A lone phenylalanine, set in a loop near the acidic side chains of a helix, marks the surface considered here on a NIPSNAP protein from Jiangella. The binder is a 118-residue nanobody, and numbering runs sequentially along each chain rather than by an antibody scheme. Nothing is measured: all structures and effects on binding are computed.

Target sequence: MITCVVTYTVDPRKIADFERFAQRWMSLVNEHGGTHHGYFLPSEGASDQALALFSFPSLAAYEEYRALFGVHPDFVAADAIRDESGCVLRYERTFMRPLLP

Starting nanobody, which serves as the first lead: QVQLQESGGGLVQAGGSLRLSCAASGSIRDFKRTGWYRQAPGKEREFVAAIYSGDITAYADSVKGRFTISRDNAKNTVYLQMNSLKPEDTAVYYCAVSPSGSWEYGYWGQGTQVTVSS

Following Lys32Tyr+Trp103Leu, predicted binding is greatly enhanced. The starting nanobody cannot be placed reliably on the target, whereas the mutant adopts a defined position. In CDR1, Tyr32 rests against target Phe69 and Gly70 and hydrogen-bonds to target Asp79. In CDR3, Leu103 contacts target Phe69 and Tyr91 and makes a backbone hydrogen bond to target Arg82. Both side chains plausibly suit this aromatic patch, though their contributions cannot be separated. The mutant becomes the current lead.

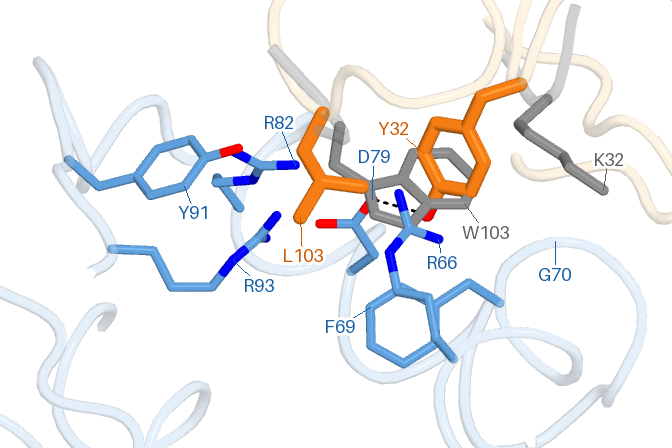
Lys32Tyr+Trp103Leu, with old side chains in gray, new ones in orange and target residues, including Phe69, Asp79 and Tyr91, in blue. Each close-up shows one of several predicted models, with close polar atoms joined by dashes; the text goes by what most predictions agree on, which may be fewer bonds.

Gly54Leu+Gly101Arg+Leu103Asn is expected to weaken the complex severely. In the lead, Gly54 of CDR2 forms a backbone-to-backbone hydrogen bond with target Gly70, Gly101 of CDR3 grazes target Arg66, and Leu103 covers the aromatic patch. The mutant has no dependable binding mode and is dropped. Crowding at 54, charge repulsion at 101 and lost hydrophobic contact at 103 are all possible causes.

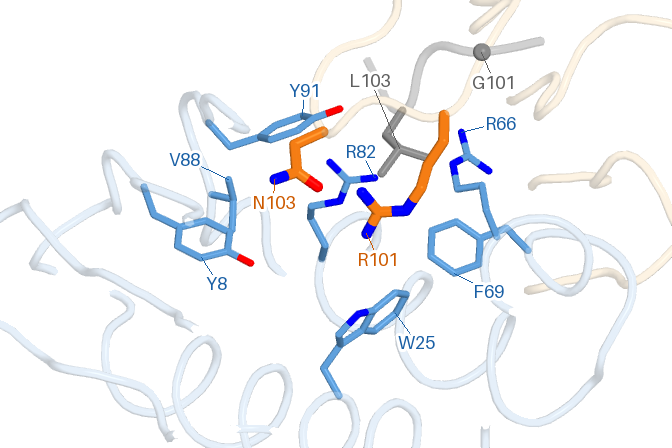
Gly101Arg and Leu103Asn overlaid on the lead's pose, near target Arg66, Phe69 and Tyr91.

Judged against the current lead, Ser53Ile confers essentially no change in predicted binding. Ser53 in CDR2 only brushes target Phe69, Gly70 and Val71, while isoleucine settles against that glycine. Elsewhere, binder Asp61 gains a backbone hydrogen bond to target Glu84, and binder Tyr105 loses its packing against target Asp83. These changes may offset each other, and the lead stands.

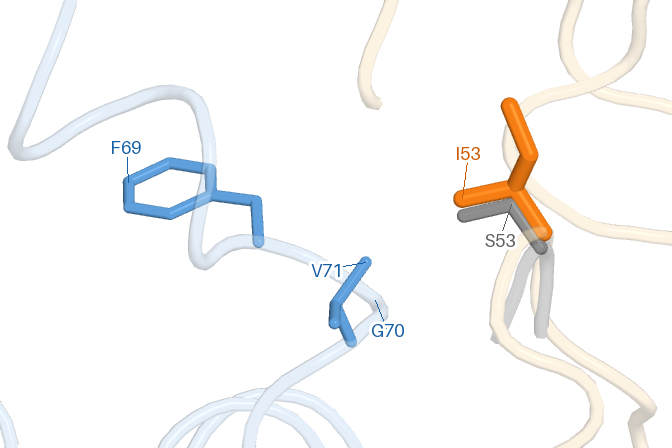
Ser53Ile beside target Phe69, Gly70 and Val71.

The Ser53Ile+Ile56Leu+Ala58Val mutant is predicted to be a better binder than the current lead. Along CDR2, Ile53 again meets target Gly70, Leu56 keeps target Pro73 and Val76 but gives up Val71, and Val58 sits against target Ala80, which alanine scarcely reaches. Binder Tyr52 moves its hydrogen bond from target Asp83 to Asp79 and packs there too, while framework Tyr37 bonds to target Asp83. Since Ser53Ile alone is neutral, the gain probably requires one or both of the other mutations. All three are carried forward.

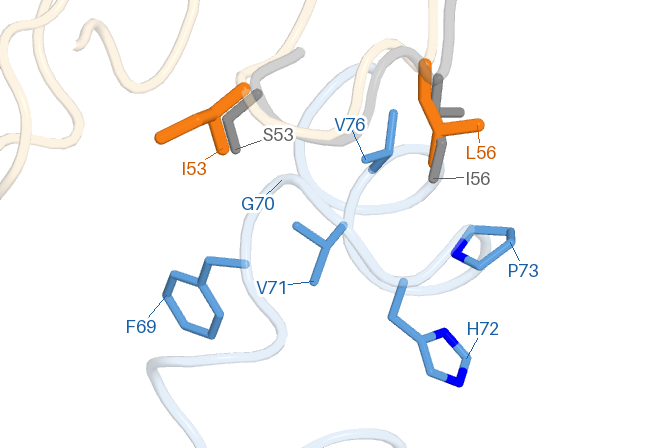
Ser53Ile and Ile56Leu with target residues including Gly70, Val71, Pro73 and Val76.

The model estimates that Tyr105Met diminishes binding. Tyr105 in CDR3 both lies against target Asp83 and hydrogen-bonds to it; methionine, lacking the ring and hydroxyl, makes no lasting contact. Binder Tyr37 also loses its bond to that aspartate, although binder Arg33 now packs there and binder Tyr52 switches back to it from target Asp79. Tyr105 may therefore help organize the surrounding polar network, and it is retained.

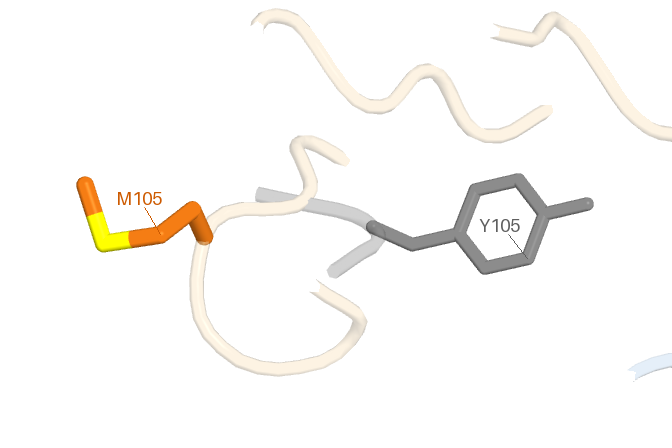
Tyr105Met, with the earlier binder overlaid on the new pose and no target residue near enough to be drawn.

Following Tyr32His+Tyr59Ser+Ser102Gln, modelled binding is reduced. Binder His32 still touches target Phe69 but lacks tyrosine's contact with target Gly70 and its bond to target Asp79. Binder positions 59 and 102 lose their faint contacts with target Glu84 and Arg66, respectively. Binder Asp61 gains a backbone bond to target Glu84, but this brings two negative charges together. The losses at 32 are a likely, though not isolated, cause, and none of the mutations is kept.

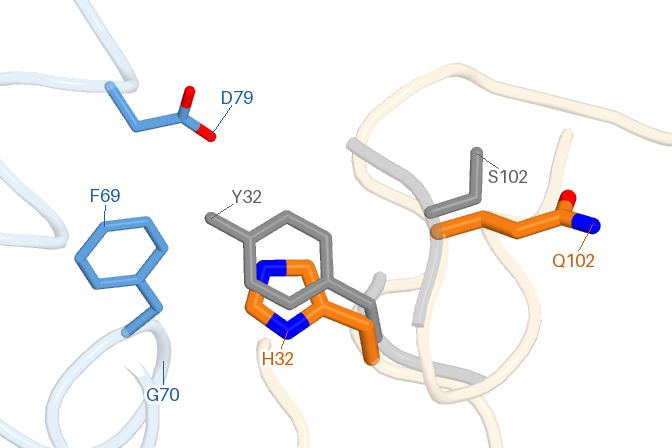
Tyr32His and Ser102Gln with target Phe69, Gly70 and Asp79.

Arg33Lys is expected to strengthen the complex. Either side chain at this CDR1 position forms salt bridges with target Asp79 and Asp83, but arginine also lies close to the positive charge of target Arg82. The smaller lysine appears to preserve the attraction with less repulsion. In addition, binder Tyr32 now packs against target Asp79, and binder Glu104 hydrogen-bonds to the backbone of target Tyr91. This mutant takes over as the lead.

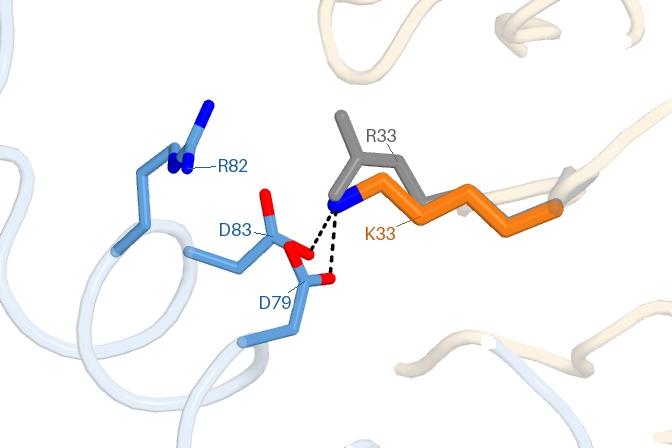
Arg33Lys facing target Asp79, Arg82 and Asp83.

Relative to the current lead, Gly101Asn leaves computed binding about the same. Binder Gly101 skims target Arg66 and Arg93, and asparagine skims only the former. Binder Ser100 gains a backbone bond to target Arg66, while binder Lys33 comes near target Arg82. Position 101 seems peripheral enough to accept a modest side chain, but the mutation is not adopted.

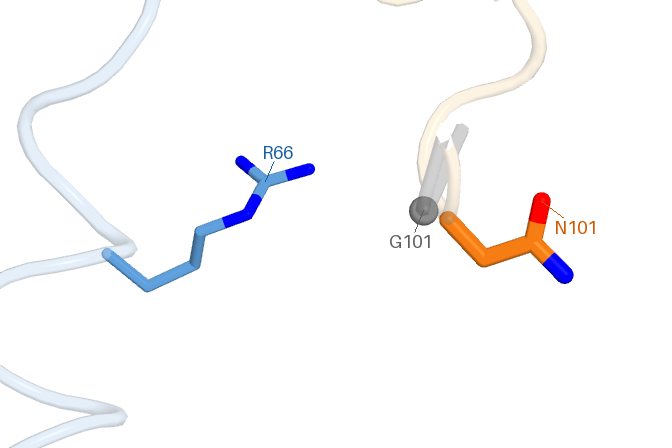
Gly101Asn next to target Arg66.

The Tyr105Lys mutant is predicted to be a far worse binder than the current lead. Although lysine could in principle pair with target Asp83, it finds no stable partner, and tyrosine's packing and hydrogen bond there disappear. Binder Leu103 and Glu104 lose their hydrogen bonds to target Tyr91, the leucine also loses its packing there, and binder Lys33 approaches target Arg82. As with methionine, a flexible chain seems unable to replace the phenol ring, even with a complementary charge. The lead is unchanged.

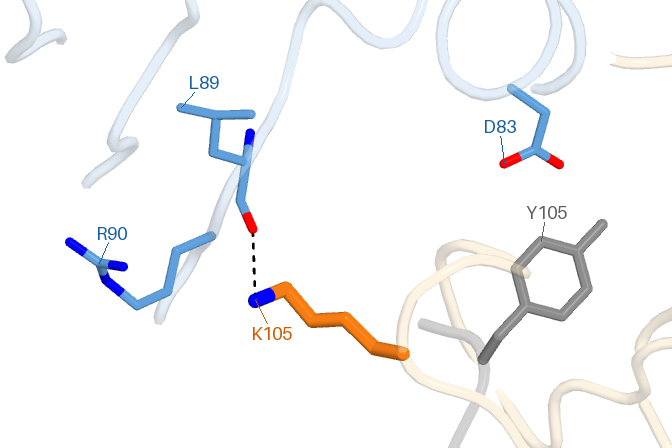
Tyr105Lys with target Asp83, Leu89 and Arg90.

By the model's estimate, Tyr52Val sharply diminishes binding. Tyr52 in CDR2 spans target Gly70, Val76 and Asp79 and hydrogen-bonds to the aspartate. Valine is presumably too short to bridge the loop and helix, and it has no hydroxyl. The mutant cannot be positioned with confidence and is set aside.

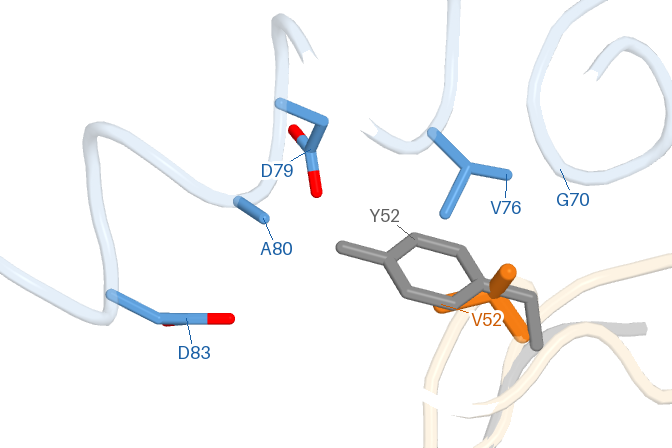
Tyr52Val overlaid on the lead's pose, near target Gly70, Val76 and Asp79.

Following Ser100Glu+Leu103Gln, predicted binding is essentially unaltered. Neither residue at binder position 100 engages the target steadily. Binder Gln103 preserves leucine's packing against target Phe69 and Tyr91 and the backbone bond, which in this lead goes to that tyrosine, and it adds a hydrogen bond to target Asp79. The cost of removing water from the amide may cancel that addition. The lead keeps Ser100 and Leu103.

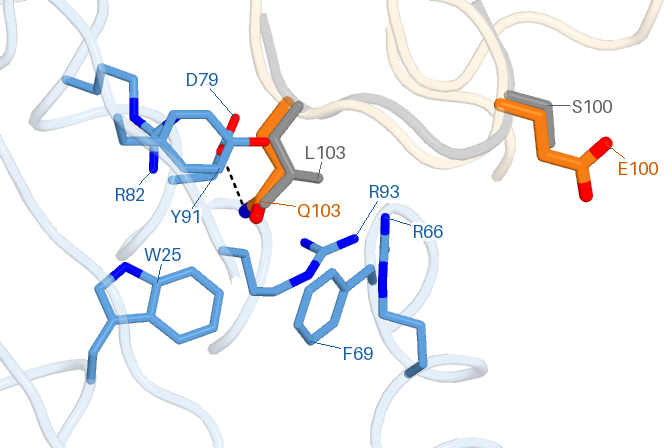
Ser100Glu+Leu103Gln with target residues including Phe69, Asp79 and Tyr91.

Gly54Ala+Leu56Pro+Tyr105Trp is expected to weaken the complex greatly. Binder Ala54 keeps the backbone bond to target Gly70 and adds contact with target Val71; binder Pro56 holds target Val76 but loses Pro73; and binder Trp105 engages target Asp83 much as tyrosine does. Binder Tyr37 loses its bond to that aspartate, and binder Lys33 nears target Arg82. These modest changes do not readily explain so large a drop, though alanine or proline could strain the CDR2 backbone. The mutant is discarded.

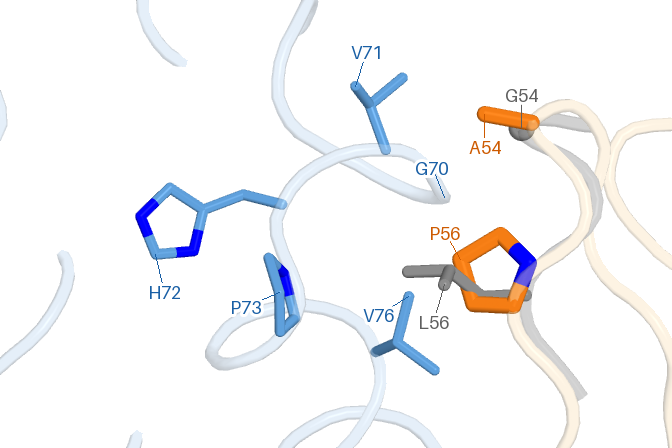
Gly54Ala and Leu56Pro with target Gly70, Val71, His72, Pro73 and Val76.

Compared with the current lead, Tyr52Asn confers much weaker predicted binding. No reliable complex emerges to replace the one in which tyrosine contacts target Gly70, Val76 and Asp79. Asparagine can donate hydrogen bonds, so polarity without the ring's reach and surface appears insufficient. Tyrosine stays.

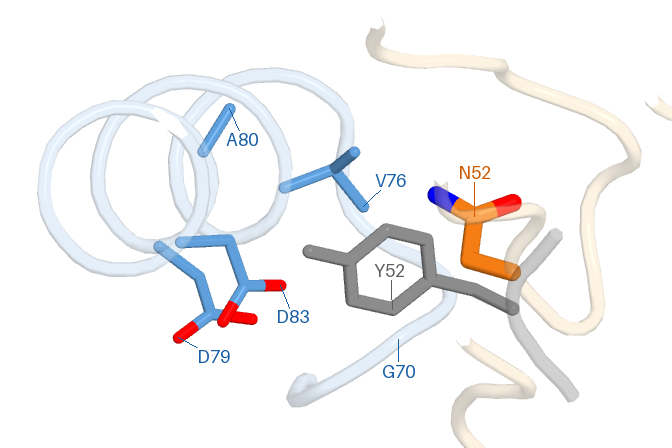
Tyr52Asn with target Gly70, Val76, Asp79, Ala80 and Asp83.

The Tyr52Glu+Ile53Leu+Glu104Trp mutant is modelled as a far poorer binder than the current lead. Its placement is uncertain, so the contacts of binder Tyr52, of Ile53 with target Gly70 and of Glu104 with target Tyr91 can no longer be traced. Glutamate at 52 would put a negative charge near target Asp79, and losing the tyrosine could suffice on its own, but the other mutations may contribute. None is carried forward.

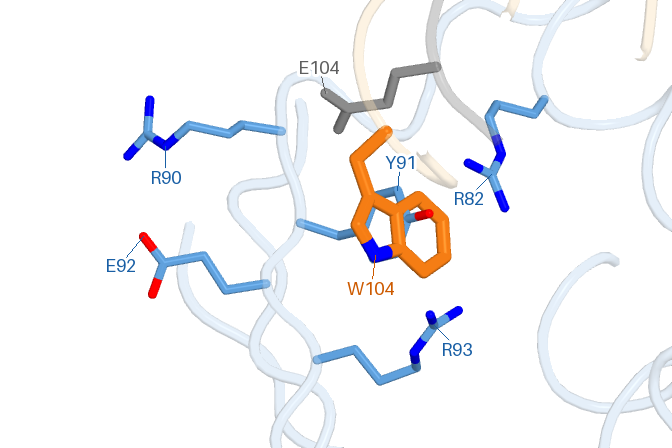
Glu104Trp overlaid on the lead's pose, near target Arg90, Tyr91 and Glu92.

The model estimates that Tyr52Leu greatly diminishes binding. Leucine offers more hydrophobic bulk than valine, yet this mutant also lacks a well-defined pose and is rejected. Taken together, the substitutions suggest that the surface formed by target Gly70, Val76 and Asp79 favors tyrosine's combination of a flat ring and a terminal hydroxyl.

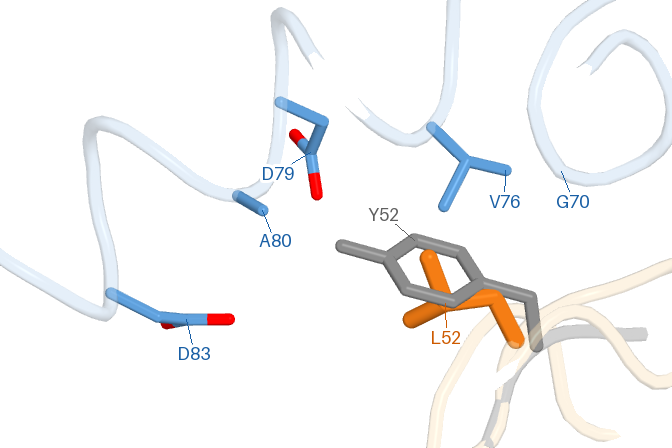
Tyr52Leu overlaid on the lead's pose, near target Gly70, Val76 and Asp79.

Following Gly54Met, computed binding is much reduced. Methionine reaches target Val71, but the backbone bond to target Gly70 is lost. Binder Tyr32 also parts from target Gly70 and Asp79, binder Leu103 comes against that aspartate, and binder Lys33 nears target Arg82. Every mutant with a side chain at 54 fares badly, although only this one isolates the position. Glycine's small size or backbone freedom probably lets CDR2 seat closely, and it is kept.

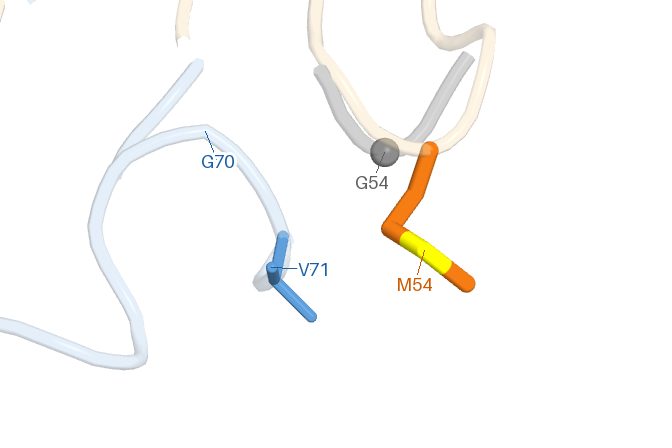
Gly54Met beside target Gly70 and Val71.

The best design overall is Lys32Tyr+Arg33Lys+Ser53Ile+Ile56Leu+Ala58Val+Trp103Leu, which has a confidently modelled interface and is predicted to bind far better than the starting nanobody.

Final sequence: QVQLQESGGGLVQAGGSLRLSCAASGSIRDFYKTGWYRQAPGKEREFVAAIYIGDLTVYADSVKGRFTISRDNAKNTVYLQMNSLKPEDTAVYYCAVSPSGSLEYGYWGQGTQVTVSS

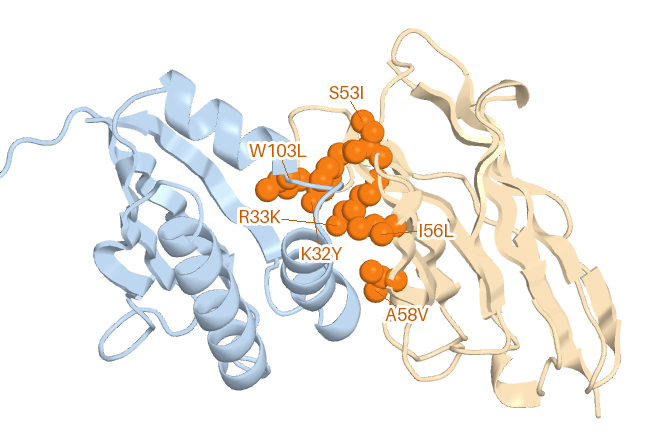
The whole final complex, with the target in pale blue, the binder in pale orange and side chains that differ from the start as orange spheres.

The predictions favor a binder that surrounds target Asp79 and Asp83 with hydrogen-bonding tyrosines, at binder positions 32, 37, 52 and 105, and pairs with both through lysine rather than arginine at 33. They also favor glycine at 54 against the backbone of target Gly70, with aliphatic side chains at 56 and 58 covering target Pro73, Val76 and Ala80. Binder position 103 should pack against target Phe69 and Tyr91, as leucine does and glutamine apparently can, with binder Glu104 bonding to that tyrosine's backbone. The framework adds contacts untested by mutation, from Glu44 to target Arg13 and from Phe47 to target Asp83 and Glu84, while binder positions 53, 100 and 101 tolerate some change. The predictions disfavor smaller or nonaromatic replacements for Tyr52, flexible chains in place of Tyr105, and added bulk at 54.